User: The target is elongation factor Tu from Pseudomonadota: MENIIATVEISIDVPDPKVSGVRTGYSPHHKFARIDWLASGKHVYDDTDVHYPGETLKAKIKFASWEHMRDSVGVGDHFEILENDRLIGHGVVDAIL

The starting nanobody, numbered sequentially along its chain, is: QVQLQESGGGLVQAGGSLRLSCAASGRTFSLSVMGWFRQAPGKEREFVAAIILAGGAAKYVDSVKGRFTISRDNSKNTVYLEMNSLKPEDTAVYYCGALDDDDYSILDEGFYAYWGQGTQVTVSS

Co-folded model of the target and the binder:
Amino acid sequence: MENIIATVEISIDVPDPKVSGVRTGYSPHHKFARIDWLASGKHVYDDTDVHYPGETLKAKIKFASWEHMRDSVGVGDHFEILENDRLIGHGVVDAIL
Amino acid sequence: QVQLQESGGGLVQAGGSLRLSCAASGRTFSLSVMGWFRQAPGKEREFVAAIILAGGAAKYVDSVKGRFTISRDNSKNTVYLEMNSLKPEDTAVYYCGALDDDDYSILDEGFYAYWGQGTQVTVSS
């Protein structure tokens, strides 16, 4: 069901940290270097807890437009996590599922 | 419904240290962030440091990184600002602020709902 496994960081080192945190179901935009549009994707974490800025998490991500982006995404690729133009954090692709 | 009380200000020589405290009382369970701002004479209030109470992550203005440390006690009702290697340009009234909404910028004083009365820090050369 999910398309990738990634290591993600919800960052404190951004202009406007996401103080409310995140939990499974979080559905931000993702910016990959080789994709010139923002990809919406749903995060699934290893637990049901809220995770706050400063945490690094293992996430499974399902992208709404995976069929349009799969050939441009590889293991080791970095991406930004955004809510519109608000930078929330970043991640790295650990595996393609 | 939240009151903030700063303490720990004073006069200190350049290179010295000072520890500020901010105690929150009232409906403190709603607070998400506590932080410190400062205002020097003739200047606007500027962000110094903030801590996300639930996770403990902290953010600092660049000019104080490595010198100041913000922390919280176990109750999350009191935060501290440990100020080391103080410089004359750190002289200001330091204000404790608290944010009770979890989707606002922690750098922008305009989003902080509660404020203390301020405590003076004076660093002599």

All structures and outcomes here are computed predictions, not measurements.

What happens with the binder edits G55->F in CDR2 and D102->Y in CDR3?

Reply: The starting design has no reliable placement on the target, so the old residues' contacts are unknown. Predicted affinity falls. The variant cannot be placed reliably either, which leaves the loss unexplained.

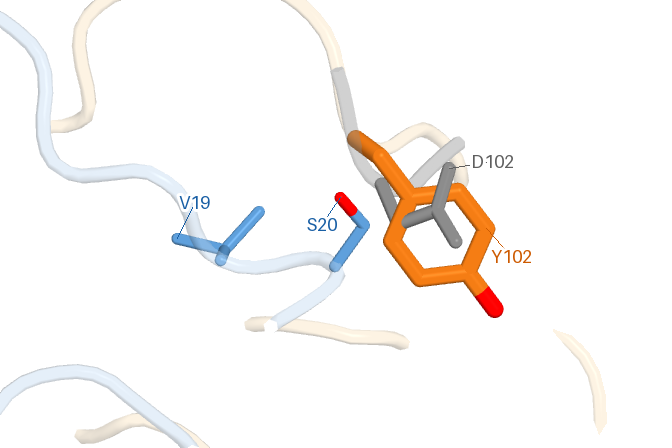
Binder edit D102->Y near target V19 and S20, with the old side chain gray, the new one orange and target residues blue. The close-ups each come from a single predicted structure, whose polar contacts are dashed; the text follows the consensus of the predictions, so the two can differ.

User: What about K59->P in CDR2 with I106->V in CDR3, again from the start?

Reply: This pair underperforms in silico. Its binding mode is uncertain too, so no contact accounts for the result.

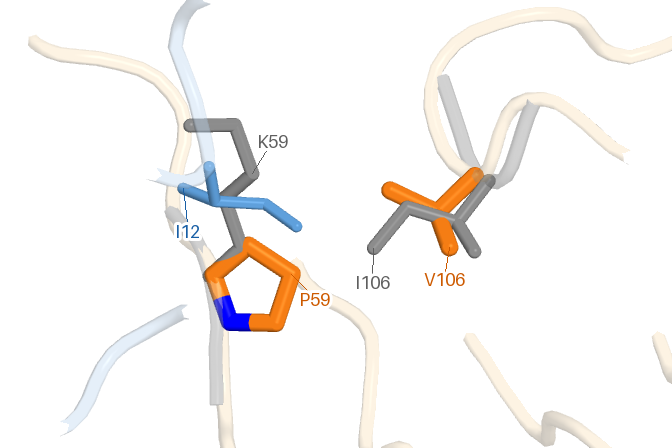
Edits K59->P and I106->V near target I12, with the old binder laid onto the new pose.

User: And A57->V in CDR2 with D102->S in CDR3?

Reply: The combination is predicted to be harmful, again without a dependable structure to interpret. The start remains the best design so far.

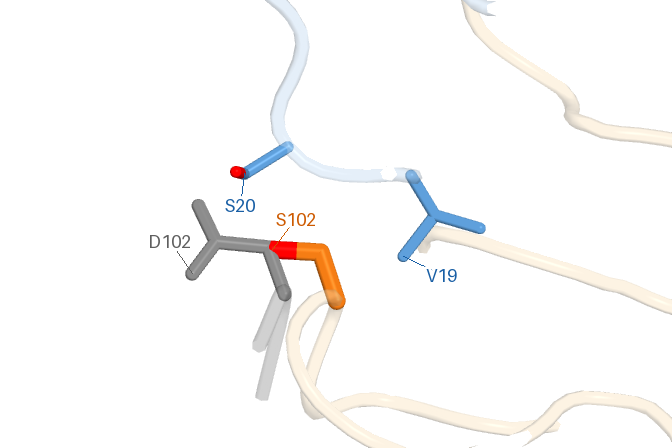
Edit D102->S near target V19 and S20.

User: Suppose CDR3 takes both S105->K and L107->T.

Reply: Predicted affinity rises, making this the best design so far. The binder now has a credible position, with its K105 against target D16, while T107 makes no consistent contact. A positive lysine plausibly suits the negative aspartate, but neither edit is tested alone. Both carry forward.

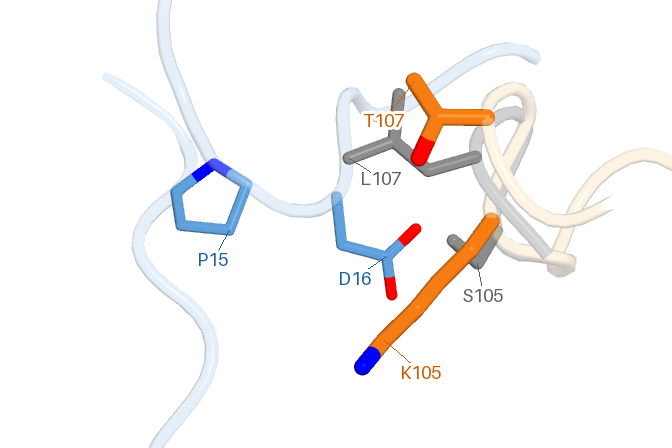
Edits S105->K and L107->T near target P15 and D16.

User: In that design, binder K59 rests against target I12, and binder I106 grazes target V19. What do K59->D and I106->P do?

Reply: They are predicted to be severely damaging, and the placement becomes unreliable. Aspartate reverses the charge and shortens the chain available to cover target I12, while proline constrains the CDR3 backbone. Either could be responsible.

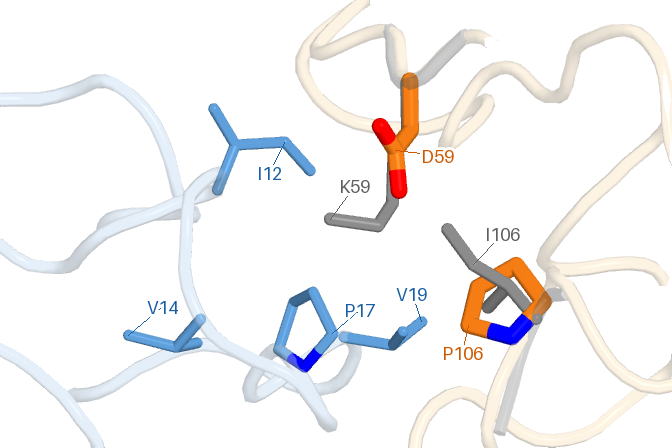
Edits K59->D and I106->P, laid onto the earlier design's pose, near target I12, V14, P17 and V19.

User: Binder S32, in CDR1, brushes target V19, and binder A57 sits against target I12. How do S32->N and A57->F fare?

Reply: Predicted affinity falls sharply, and no clear binding mode remains. Phenylalanine may be too bulky for the space alanine fills, though the asparagine could contribute.

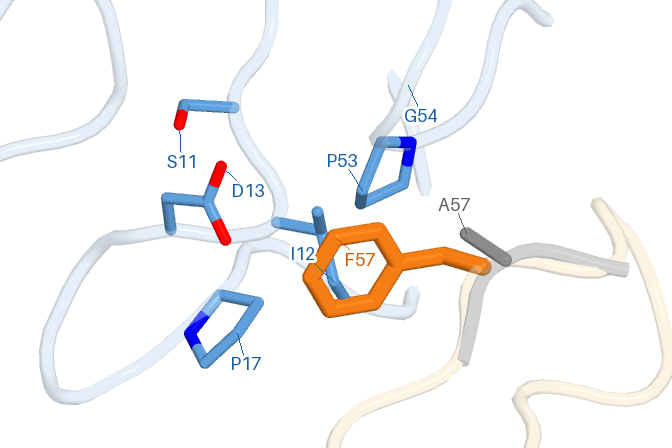
Edit A57->F, laid onto the earlier design's pose, near target I12, P53 and their neighbours.

User: In CDR2, I52 contacts target I12, V19 and P53, while G55 just reaches target Y52. What about I52->T with G55->A?

Reply: The variant underperforms badly in silico and has no trustworthy placement. A polar threonine may suit that nonpolar patch poorly, but its effect cannot be separated from the alanine's.

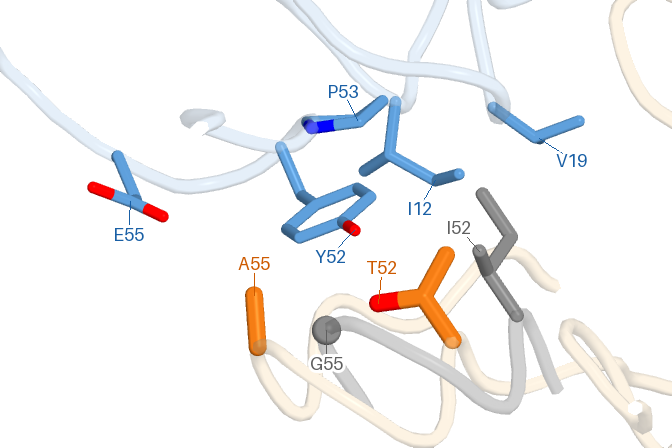
Edits I52->T and G55->A near target I12, V19, Y52, P53 and E55.

User: Binder A58, in CDR2, lightly touches target I12, and binder D102 lies against target S20. What follows from A58->T and D102->S?

Reply: Together they are predicted to be harmful. The new contacts are uncertain, though serine might lose the fit with target S20, or the branched threonine might crowd CDR2.

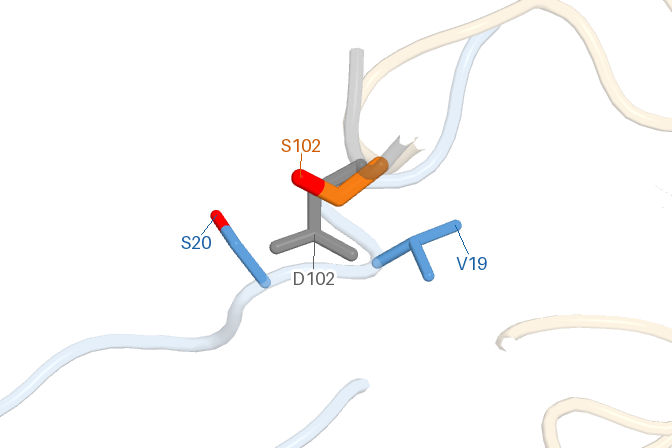
Edit D102->S beside target V19 and S20.

User: Back at binder S32 and A57, beside target V19 and I12 respectively, what about S32->T and A57->P?

Reply: There is a large fall in predicted affinity, with no settled position on the target. Proline removes a backbone hydrogen-bond donor and could distort CDR2, although the threonine may share the blame.

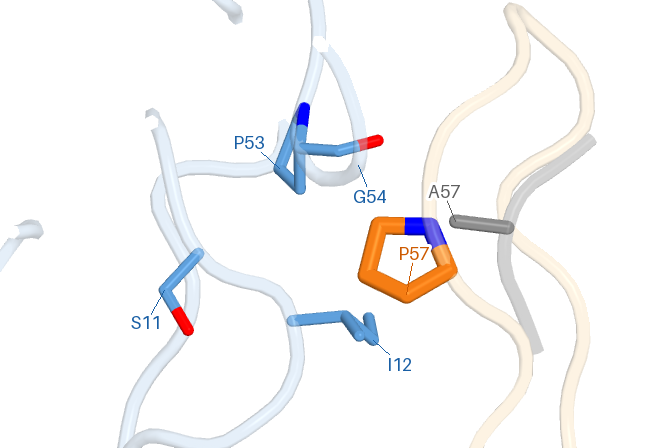
Edit A57->P, laid onto the earlier design's pose, near target S11, I12, P53 and G54.

User: And S32->Y with D102->E, where the old residues skim target V19 and rest on target S20?

Reply: This variant underperforms in silico and cannot be placed with confidence. Both side chains grow while the charge stays the same, so crowding is one possible cause.

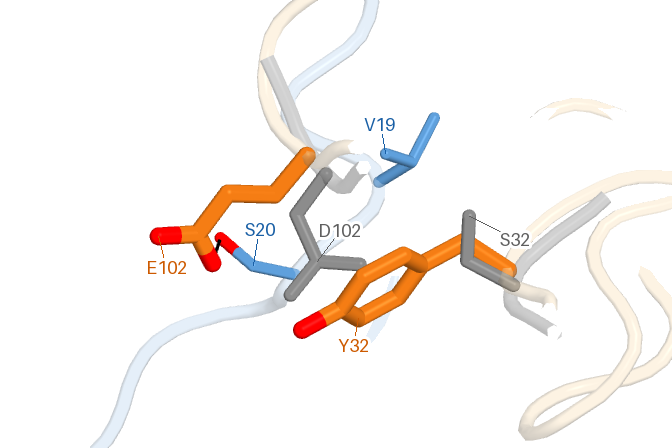
Edits D102->E and S32->Y near target V19 and S20.

User: Binder I52 and A57 both contact target I12, with I52 also reaching target V19 and P53. What do I52->V and A57->L give?

Reply: They are predicted to be very harmful, leaving the binding mode unresolved. Both positions stay nonpolar, which suggests a problem of shape, perhaps too little room for leucine.

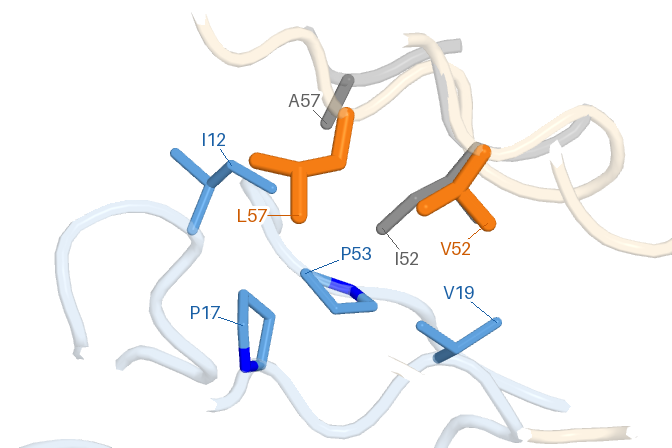
Edits A57->L and I52->V, laid onto the earlier design's pose, near target I12, P17, V19 and P53.

User: Binder Y104, in CDR3, only grazes target D16. What does Y104->A do alone?

Reply: It is predicted to be advantageous and joins the best design so far. Binder A104 lightly touches target D16 and V19. Such faint contacts explain little, but removing the large ring may let the loop settle more easily.

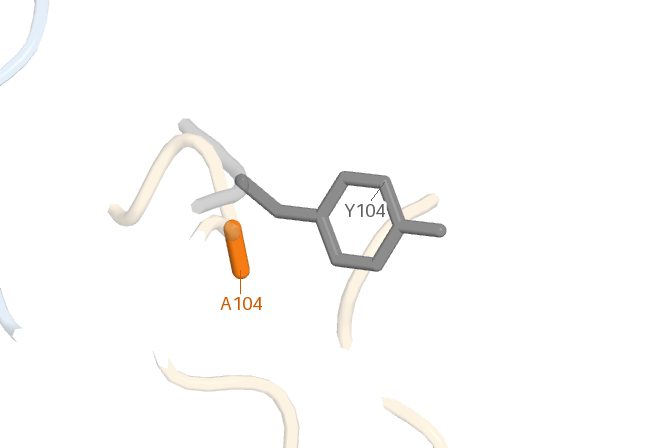
Edit Y104->A, with no target residue close enough to be drawn.

User: Binder L31, in CDR1, has no consistent target contact. What about L31->E?

Reply: Predicted affinity falls, so leucine stays. The glutamate finds no stable partner either, and the contacts do not explain the loss.

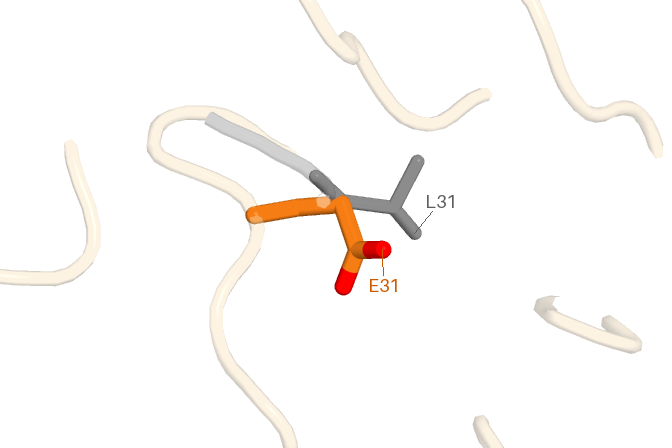
Edit L31->E, with no target residue near enough to show.

User: What if L31->E, at that unengaged position, comes with G55->T, where glycine brushes target Y52?

Reply: The pair outperforms in silico and becomes the best design so far. Binder T55 lies against target Y52 and E55 and hydrogen-bonds to the backbone of target P53. Binder E31 now grazes target Y52, while binder I52 loses its packing against target V19. Since L31->E alone underperforms, threonine probably drives the gain, offering a hydroxyl for bonding and a methyl for packing. Whether glutamate helps alongside it is unresolved.

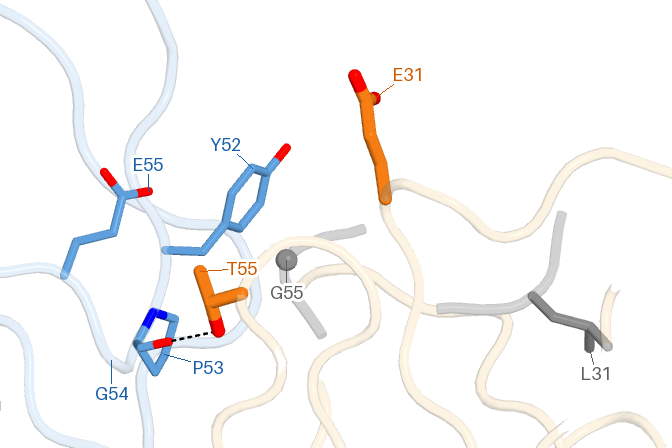
Edits G55->T and L31->E near target Y52, P53, G54 and E55.

User: Binder I52 now leans on target I12, and binder A104 skims target D16, P17 and V19. How do I52->V and A104->G fare?

Reply: They are predicted to be helpful, and both enter the best design so far. Binder V52 lightly touches target I12, Y52 and P53, and G104 keeps alanine's faint contacts. Smaller residues may let neighbouring ones seat better, though neither edit can take sole credit. The result also hints that leucine was the problem when I52->V came with A57->L.

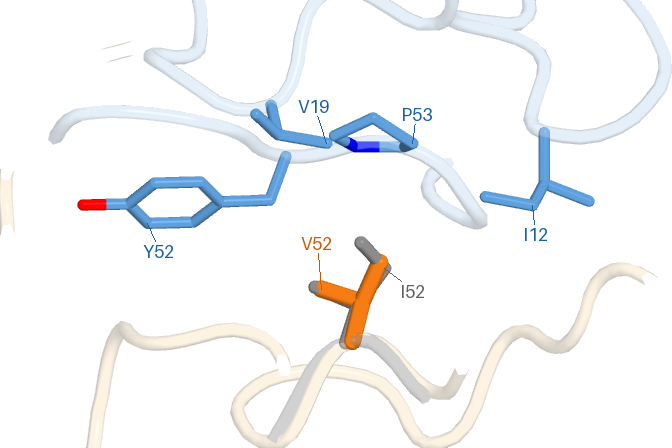
Edit I52->V near target I12, V19, Y52 and P53.

User: Binder T55 engages target Y52, P53 and E55, and D103 in CDR3 rests against target S20. What about T55->S with D103->M?

Reply: Predicted affinity falls steeply. Binder S55 keeps the hydrogen bond to target P53 but loses the packing, which suggests that threonine's methyl matters. Binder M103 leaves target S20 and only brushes target D16, and binder K59 no longer packs against target I12. Either edit could account for much of the loss.

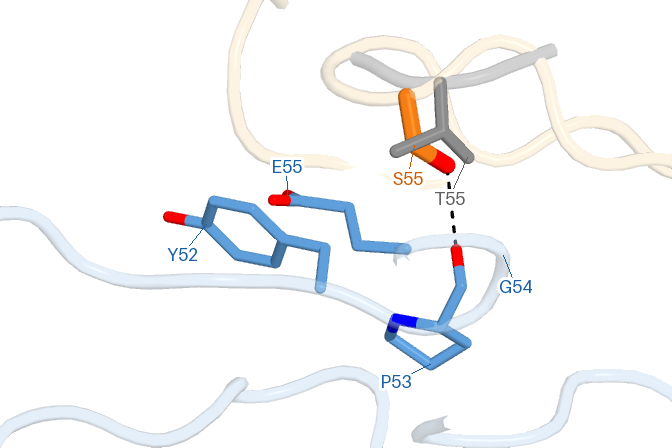
Edit T55->S near target Y52, P53, G54 and E55.

User: In the best design so far, E31 lies against target Y52 and hydrogen-bonds to it, while T55 holds target Y52, P53 and E55. What do E31->M and T55->L do?

Reply: The pair is predicted to be highly damaging, with no reliable placement. Neither nonpolar replacement can reproduce the old side-chain hydrogen bonds, which is a likely reason.

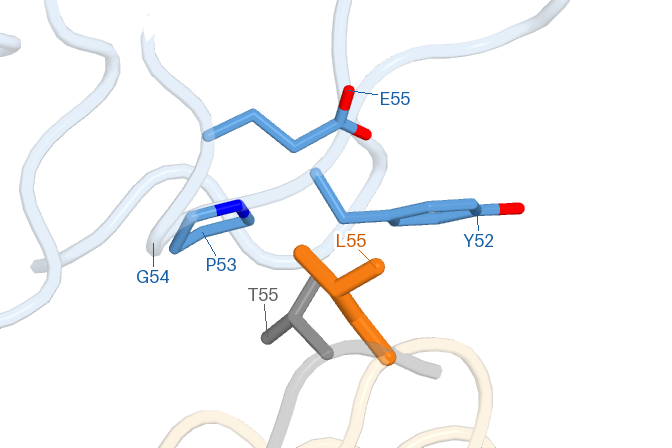
Edit T55->L near target Y52, P53, G54 and E55.

User: And A57->R with D103->S, where the old residues sit against target I12 and S20 respectively?

Reply: This variant underperforms by a wide margin in silico, and its contacts are uncertain. A long, charged arginine probably fits poorly beside target I12, and serine may give up the contact with target S20.

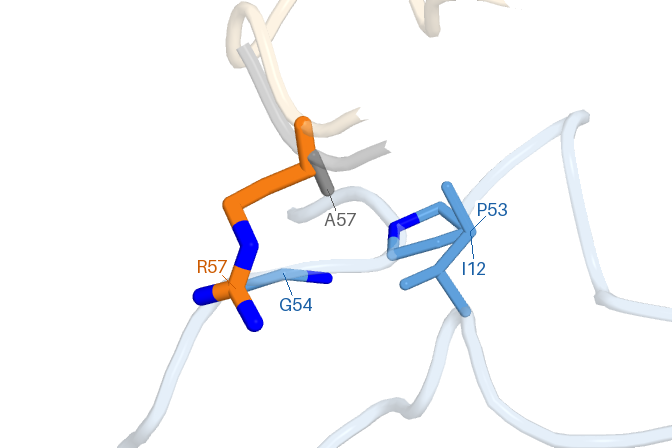
Edit A57->R near target I12, P53 and G54.

User: Binder A54, in CDR2, rests against target Y52. What does A54->G do?

Reply: It is predicted to be harmful, so alanine stays. Binder G54 makes no lasting contact, and binder T55 also loses its packing against target Y52. Alanine's methyl seems both to touch the tyrosine and to help position its neighbour.

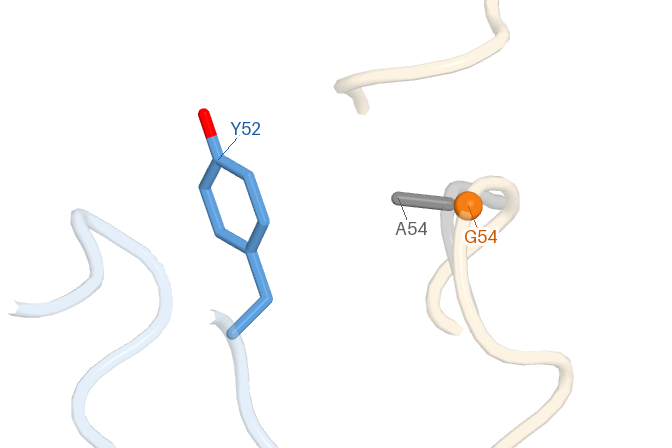
Edit A54->G near target Y52.

User: Which design is best overall, and what does this target want from a binder?

Reply: The best carries L31->E, I52->V, G55->T, Y104->G, S105->K and L107->T. It far outperforms the start in silico, with moderate confidence in its predicted interface.

Its sequence is: QVQLQESGGGLVQAGGSLRLSCAASGRTFSESVMGWFRQAPGKEREFVAAIVLATGAAKYVDSVKGRFTISRDNSKNTVYLEMNSLKPEDTAVYYCGALDDDDGKITDEGFYAYWGQGTQVTVSS

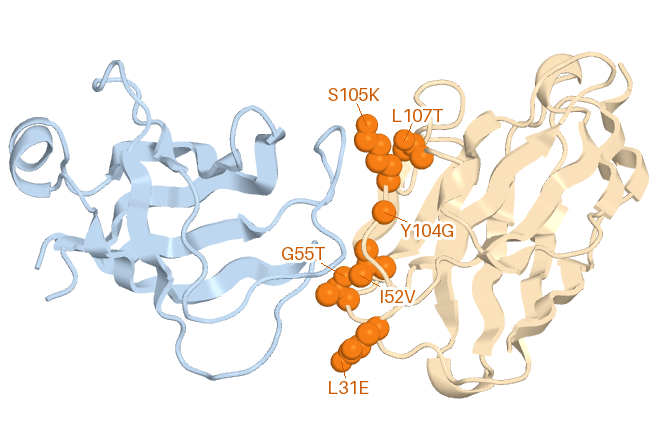
The whole final complex, with the target pale blue, the binder pale orange and side chains that differ from the start as orange spheres.

The predictions favor close packing and hydrogen bonds around target Y52. Binder A54 supplies a methyl, E31 bonds to the tyrosine, and T55 packs against target Y52 and E55 while bonding to the backbone of target P53.

At target I12, they favor a small alanine at binder position 57 and the long chain of binder K59, which also hydrogen-bonds to the backbone of target V14. Nonpolar binder V33 and I106 cover target V19, with I106 also reaching target P17. Among the polar contacts, binder D103 meets target S20, and positive binder K105 meets acidic target D16. Compact residues suit binder positions 52 and 104, here valine and glycine.

The predictions disfavor removing the methyl at binder position 54. On the less certain evidence of paired edits, they also disfavor larger residues or proline at 57, serine or leucine in place of T55, larger residues at 32, and replacing binder K59, D102 or D103.